# A minibinder against a cyclic nucleotide-binding domain

The binder covers a patch of helices and loops on a cyclic nucleotide-binding domain-containing protein from an unclassified Mesorhizobium, where nonpolar side chains lie beside charged ones. All structures and changes in binding described here are computed, not measured.

Target sequence: MAFGGANDRNDLPRLARIDPPLFDLLFSGCKVERYAAGQHLFVQEDPADRIYGVMSGTVEISIYSPGGQKLVANIELSRSLVGEIGALDGRPRTATAICLTDCDLASVSRTQLFDRIEKIHLWHAP

Starting binder, 92 residues: EKLRLGDPNLSLLEFLLIRLFLVRVAEKFAGSLPNVRVRFIEDGEEKSVPARDLFGPDGSNIPPGFEVEKEDILEYLKEENPELYERAKRLI

Here is the predicted structure of the unmutated complex.
């Protein structure tokens, strides 16, 4: 097993990561739940109905080819989003997400996501 | 209008839509044309990389300051996700 790229990717500009204040607002007031190392959050092609925020721990993001070959795409650290793409557009999960360590995660449903987007927009709109 | 990743004035929805757009575009190119390459200018030097290497499977490699036209995002959504398009159109 190879831990592909996570530490090497820390040298990349991480402006693809959500801005810290927006992360805090998105998950404000959410229950934080503990996940065990080895626990799956979701599997590639599952229905996507939640977005997760990593409060602590590390999450492996992996993609499987049609032939079953695994590619570890990323390792997500604290203050990272997990599962946002499919939750946003309603399509299946683009990847498998597994906790590599014990993790504390917050989450919102797709409905809560849009409700919070609208509320945050109204509070911070120019 | 251009939206720039890293702009402190980016709304939460704009941030998420940029990521969605780039991931889905990269997915489309990688799946349909494995040798599709993206060309861009970085530090005055032209670079060429496979589309999937630029964006990564989850968009984690998106360069800082990457810009995308708002109209390109909206056009993609109008065709591919009309429900999200209507919400985005009202909010961005």
């Amino acid at each position: 097993m190879a831990f592909g790229g996570a530490n090497d990717r820390n040298d990349l500009p991480r402006l693809a990561r959500i801005d810290p204040p927006l992360f805090d607002l998105l998950f404000s007031g959410c229950k934080v739940e503990r996940y065990a190392a080895g626990q799956h959050l979701f599997v590639q092609e599952d229905p996507a109905d939640r977005i997760y925020g990593v409060m602590s721990g590390t999450v492996e993001i992996s993609i499987y080819s049609p032939g079953g070959q695994k590619l570890v795409a990323n390792i997500e650290l604290s203050r990272s989003l997990v599962g946002e793409i499919g939750a946003l557009d309603g399509r299946p999960r683009t990847a498998t997400a597994i906790c590599l360590t014990d993790c504390d995660l917050a989450s919102v449903s797709r409905t809560q996501l849009f409700d919070r987007i609208e509320k945050i927009h109204l509070w911070h709109a120019p | 209008e251009k939206l720039r990743l890293g702009d402190p004035n980016l709304s939460l929805l704009e941030f998420l839509l940029i990521r969605l757009f780039l991931v889905r575009v990269a997915e489309k190119f990688a799946g349909s044309l494995p040798n599709v390459r993206v060309r861009f200018i970085e530090d005055g030097e032209e670079k060429s990389v496979p589309a999937r290497d630029l964006f990564g499977p989850d968009g984690s490699n998106i360069p800082p300051g990457f810009e995308v036209e708002k109209e390109d995002i909206l056009e993609y959504l109008k065709e591919e996700n009309p429900e999200l398009y209507e919400r985005a159109k009202r909010l961005i």

## The first helix and its surroundings

Trial 1 puts tyrosine in place of Leu10 and methionine in place of Leu12, giving a poorer predicted binder than the start. Leu12, in the binder's first helix, rests against target Ile18, Ile117 and Ile120, while loop residue Leu10 only grazes target Leu22. The variant cannot be placed reliably, and neither substitution can be blamed alone.

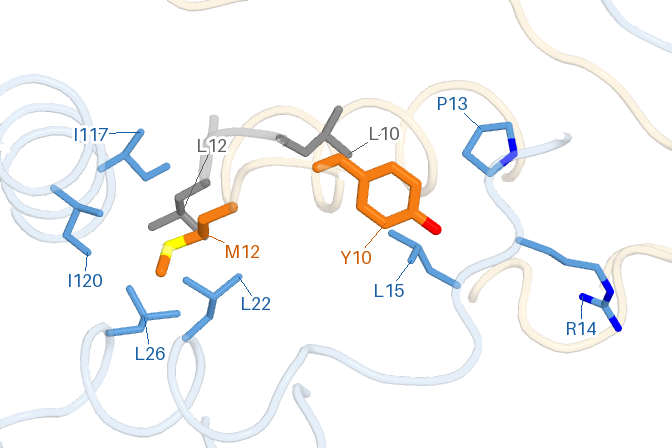
Tyrosine and methionine replace binder Leu10 and Leu12 (old side chains gray, new orange), with target Leu22, Ile117 and Ile120 in blue. Each close-up shows one of several predicted models, with close polar atoms joined by dashes; the discussion ignores those that don't recur across predictions.

In trial 2, with leucine in place of Glu27 and glutamate in place of Ile62, predicted binding resembles that of the running best. The old side chains just brush target Thr94 and Pro13, respectively, and the new ones find no lasting partner. The binder shifts, adding first-helix contacts without evident benefit.

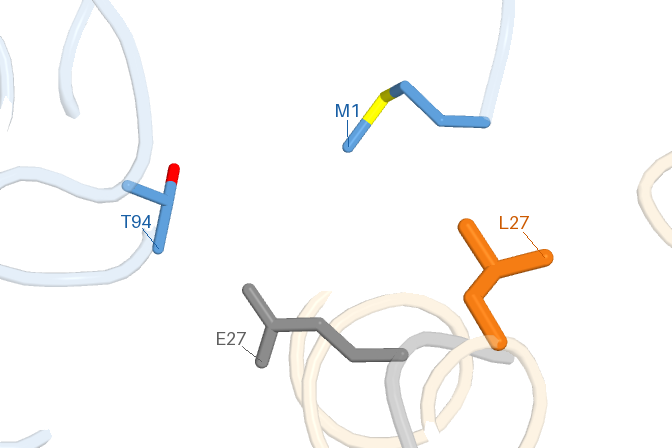
Leucine in place of binder Glu27, with target Met1 and Thr94.

Given leucine in place of Phe15 in trial 3, modelled binding stays level. The ring lies against target Ala16, Arg17 and Ile18, whereas leucine, in a shifted pose, keeps only Ile18. A smaller nonpolar side chain apparently suffices.

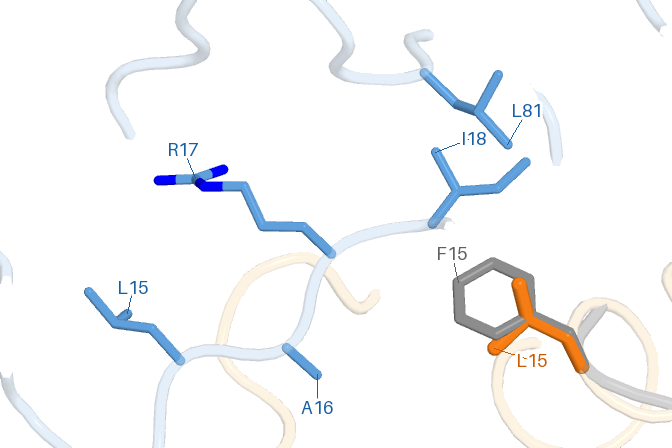
Leucine in place of binder Phe15, with target Ala16, Arg17 and Ile18.

With tyrosine in place of Leu16 in trial 4, the predicted complex is far more loosely bound. Leu16 nestles among target Glu84, Leu88 and Ile117, and the variant has no dependable pose. That space may be too tight for a large ring with a polar tip.

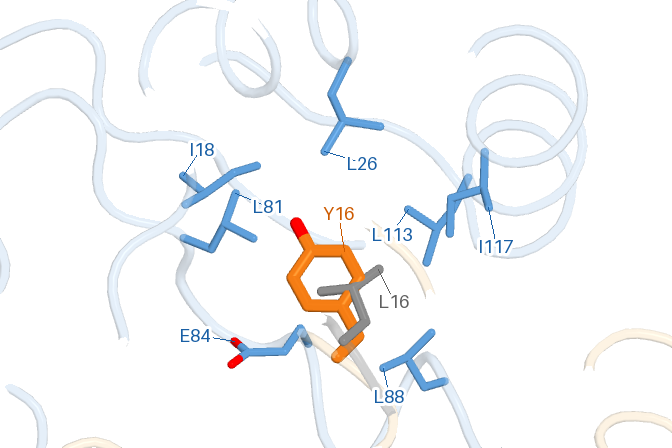
Tyrosine in place of binder Leu16, with target Glu84, Leu88 and Ile117.

In trial 5, tyrosine in place of Leu17 and methionine in place of Leu20 are predicted to strongly disfavor complex formation. Leu17 hardly reaches target Leu88, but Leu20 sits against target Ile85, Leu88 and Asp89. Either substitution could disturb this fit, and no trustworthy pose shows which.

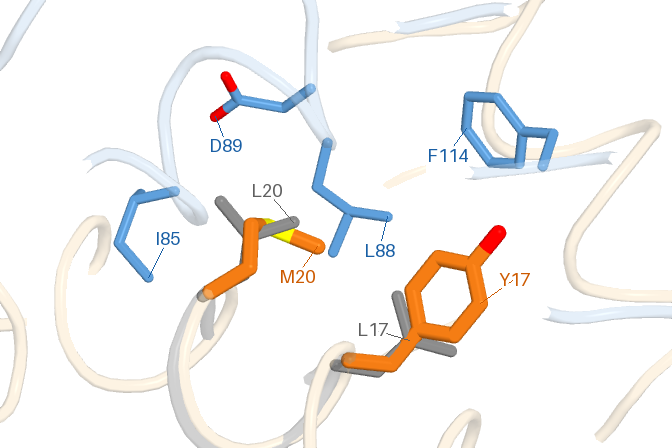
Tyrosine and methionine replace binder Leu17 and Leu20, with target Ile85, Leu88 and Asp89.

## Around target Arg91

Trial 6, aspartate in place of Glu80 in the binder's second helix, is predicted to be on par with the running best. Both acids form a salt bridge with target Arg91, so the shorter one seems adequate, although the pose moves.

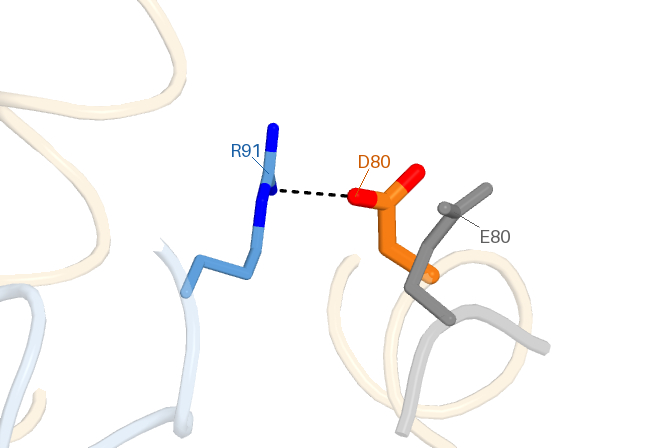
Aspartate in place of binder Glu80, with target Arg91.

In trial 7, with aspartate in place of Tyr76 in the same helix, computed binding trails that of the running best. Tyr76 only skims target Arg91, and the variant's placement is uncertain, so the contacts do not explain the loss.

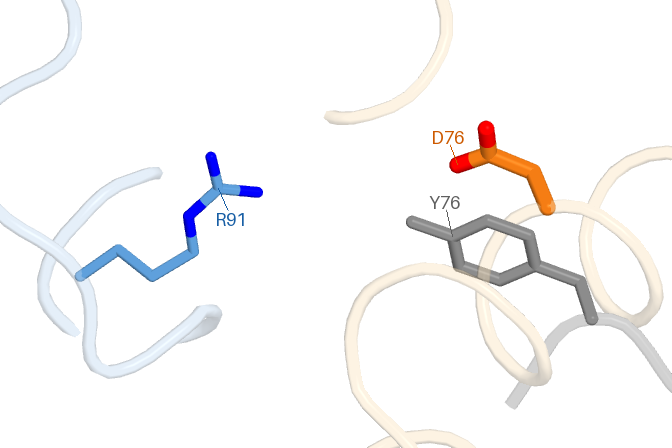
Aspartate in place of binder Tyr76, with target Arg91.

Given tryptophan in place of Arg24 in trial 8, predicted binding drops. This first-helix arginine forms a salt bridge with target Asp89 and leans on target Arg91 despite their like charges. No reliable pose emerges for tryptophan, whose bulk and lack of charge may both count against it.

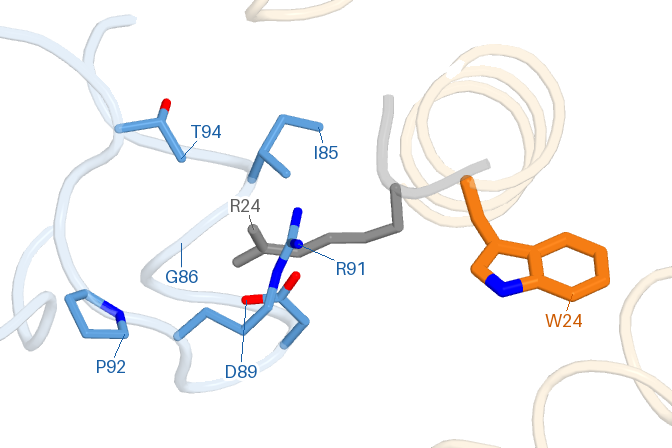
Tryptophan in place of binder Arg24, with target Asp89 and Arg91.

## The target's N-terminal loop and nearby helices

With glutamate in place of Asn61 in trial 9, the modelled complex seems just as tightly bound. This binder loop residue has only a glancing contact with target Arg9, so there is probably little to lose. The pose shifts, and glutamate holds no steady contact.

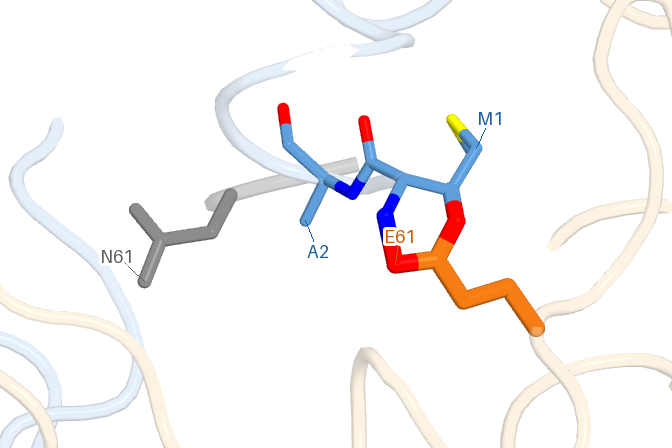
Glutamate in place of binder Asn61, with the old binder overlaid on the new pose and target Met1 and Ala2 drawn.

In trial 10, tyrosine in place of Leu5 is predicted to strongly favor complex formation relative to the running best, until now the starting design. Leu5, on the binder's first strand, touches target Leu15 and Ala16, while tyrosine keeps only Ala16. The binder shifts: its Pro57 meets target Thr94 and Ala95, with a backbone hydrogen bond to Thr94, and its Leu20 leaves target Ile85. The gain may come from this repositioning more than from the ring's own contact. Tyr5 is carried forward.

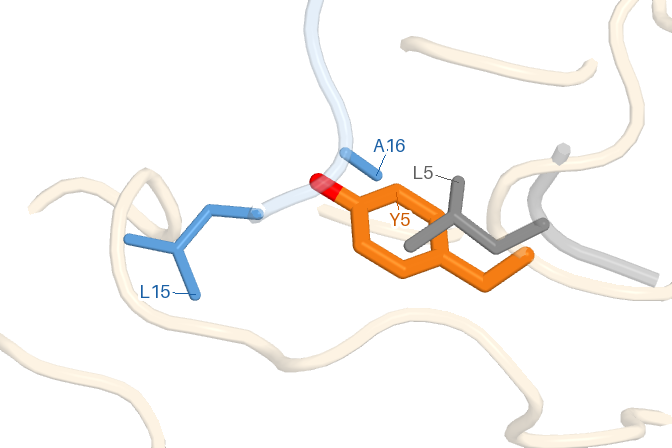
Tyrosine in place of binder Leu5, with target Leu15 and Ala16.

Trial 11 combines glutamine in place of Arg19, histidine in place of Arg24 and glutamine in place of Glu42, giving a far poorer predicted binder. Arg19 pairs with target Glu84 and hydrogen-bonds to the backbone of target Ala16. Arg24 pairs with target Asp89, and Glu42, on the second strand, touches target Pro13. Losing the salt bridges is a plausible cause, but the substitutions are not separated and the pose is unresolved.

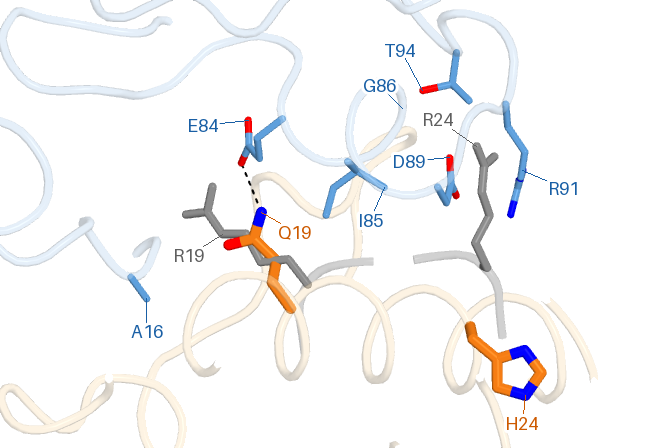
Glutamine and histidine replace binder Arg19 and Arg24, with target Ala16, Glu84 and Asp89.

In trial 12, with alanine in place of Pro64 and phenylalanine in place of Arg87, predicted binding surpasses that of the running best. Loop residue Pro64 touches target Leu15, whereas alanine lies against target Arg14 and makes a backbone-to-backbone hydrogen bond with it. Unlike proline, alanine has an amide hydrogen to donate.

In the third helix, Arg87 rests on target Phe114 near the like charge of target Arg110. Phenylalanine removes that charge and spreads across target Phe114, Ile117 and Glu118. Either substitution could account for the gain, which comes although binder Asn61 and Glu83 lose their links to target Ala73 and Arg110. Both are kept.

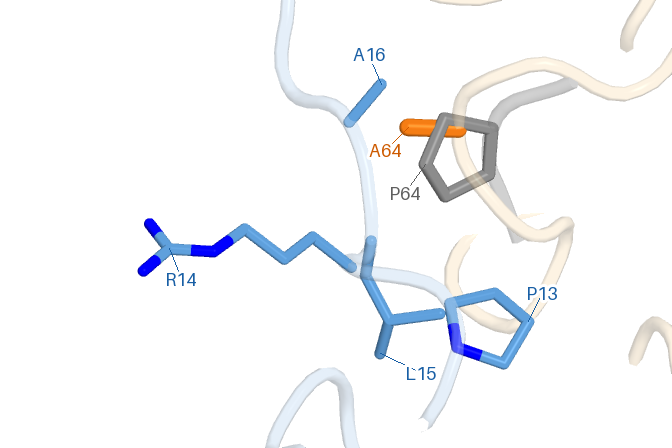
Alanine in place of binder Pro64, with target Arg14 and Leu15.

## The binder's strands and loops

Given tyrosine in place of Phe40 in trial 13, computed binding stays level. Neither ring on this second strand engages the target steadily. A salt bridge appears between binder Glu27 and target Arg91, without evident benefit.

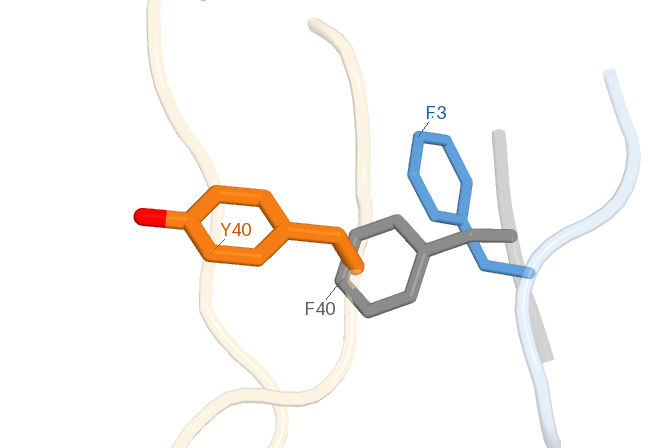
Tyrosine in place of binder Phe40, with the old binder overlaid on the new pose and target Phe3 drawn.

With tyrosine in place of Pro63 in trial 14, the predicted complex is far more loosely bound. Proline sits against target Pro13, and tyrosine meets target Arg14 instead. That exchange hardly explains so large a loss, though proline's rigidity may help shape the binder loop.

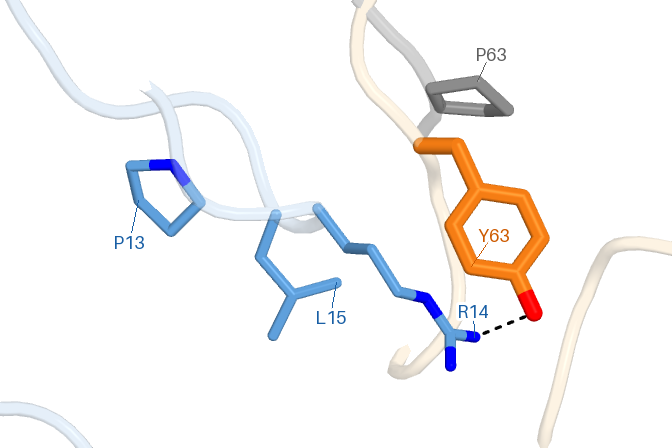
Tyrosine in place of binder Pro63, with target Pro13 and Arg14.

In trial 15, isoleucine in place of Phe66 is expected to leave complex formation unaffected. Neither side chain on the fourth strand keeps in touch with the target, which may explain the tolerance.

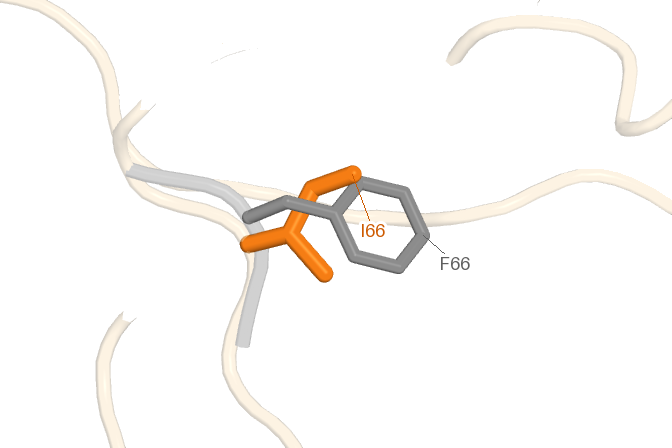
Isoleucine in place of binder Phe66, with no target residue close enough to draw.

Trial 16 brings valine in place of Leu22, valine in place of Pro57 and isoleucine in place of Phe66, giving a better predicted binder than the running best. Pro57 contacts target Ile63, Ala73, Thr94 and Ala95, whereas Val57 meets target Phe3. Binder Asn61 also regains its hydrogen bond to the backbone of target Ala73. Binder positions 22 and 66 have no steady target contact before or after. Ile66 alone makes little difference, which suggests a role for one or both valines. All three are carried forward.

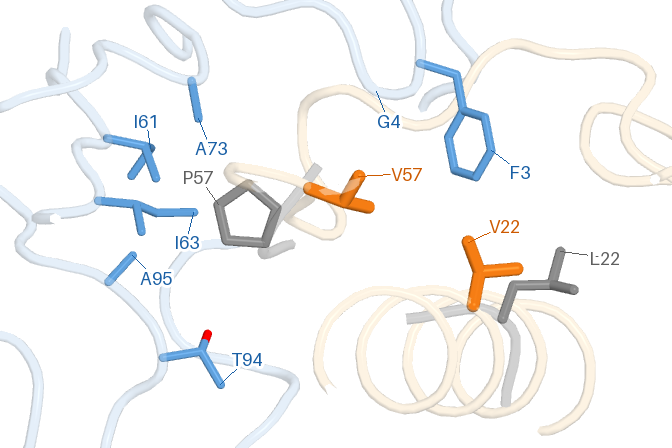
Valines replace binder Leu22 and Pro57, with target Phe3, Ile63, Ala73 and Thr94.

## The first helix and the interface rim

In trial 17, with lysine in place of Phe15, modelled binding falls far behind that of the running best. Lysine keeps target Ile18, loses target Arg17 and forms a salt bridge with target Asp19, while binder Leu12 leaves target Leu22 and Ile117. Since leucine is tolerated in trial 3, nonpolar character seems to matter more here than a new charge pair.

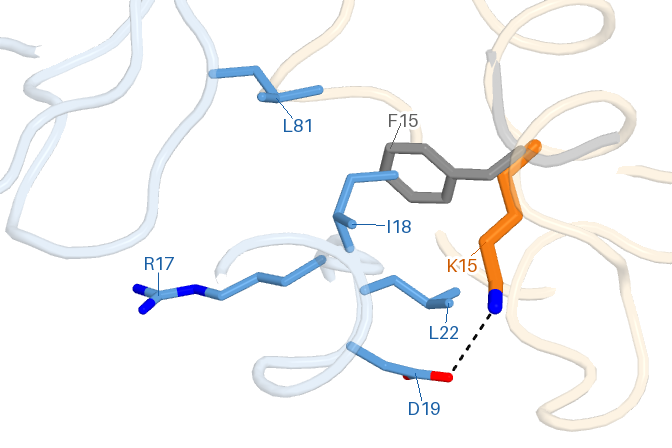
Lysine in place of binder Phe15, with target Arg17, Ile18 and Asp19.

Given tyrosine in place of Arg19 in trial 18, predicted binding drops sharply. Tyrosine hydrogen-bonds to target Glu84 and touches target Ile85, but the salt bridge to Glu84 and the bond to target Ala16 are gone. The binder shifts, and its Asn61 and Ala64 lose their hydrogen bonds too. As with glutamine in trial 11, a neutral side chain seems a poor stand-in for arginine.

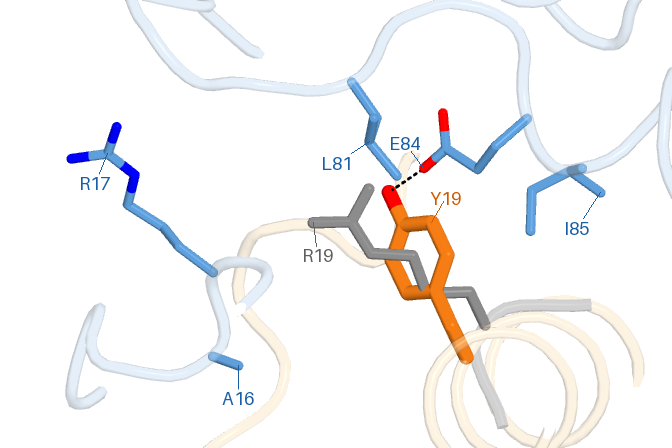
Tyrosine in place of binder Arg19, with target Ala16, Glu84 and Ile85.

With glutamate in place of Asp43 in trial 19, the computed complex seems just as tightly bound. The charge is preserved, and neither loop residue has a lasting target contact.

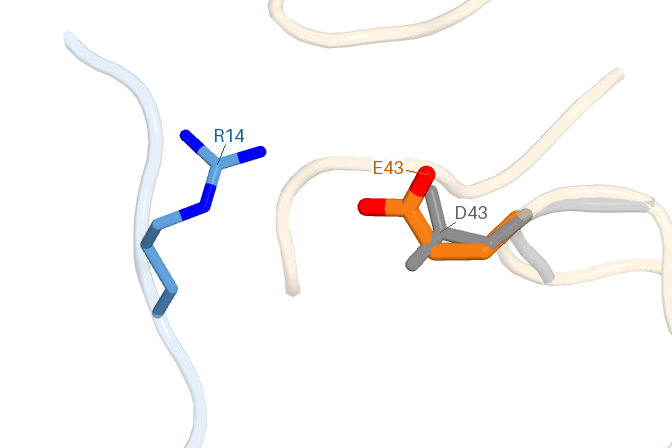
Glutamate in place of binder Asp43, with target Arg14.

## The whole interface

The best design is that of trial 16, carrying Tyr5, Val22, Val57, Ala64, Ile66 and Phe87. Its interface is modelled with confidence, and it is predicted to bind far better than the start.

Final sequence: EKLRYGDPNLSLLEFLLIRLFVVRVAEKFAGSLPNVRVRFIEDGEEKSVPARDLFGVDGSNIPAGIEVEKEDILEYLKEENPELYEFAKRLI

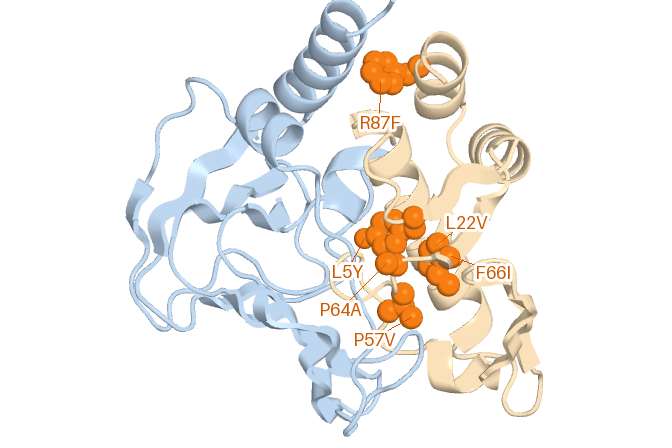
The final complex, with the target pale blue, the binder pale orange and side chains that differ from the start as orange spheres.

The predictions favor a first helix with leucines at 12, 16 and 20 and a nonpolar residue at 15, facing target Ile18, Leu88 and Ile117. Beside them, binder arginines at 19 and 24 pair with target Glu84 and Asp89. Along the target's N-terminal loop they favor binder Tyr5 and Pro63. Binder Ala64 and Phe87, facing target Arg14 and Phe114, are supported only as a pair, and Val57 only alongside Val22 and Ile66.

The predictions argue against tyrosine at binder positions 16, 19 or 63, lysine at 15, tryptophan at 24 and aspartate at 76. Conservative substitutions at 40, 43, 66 and 80 appear to be tolerated.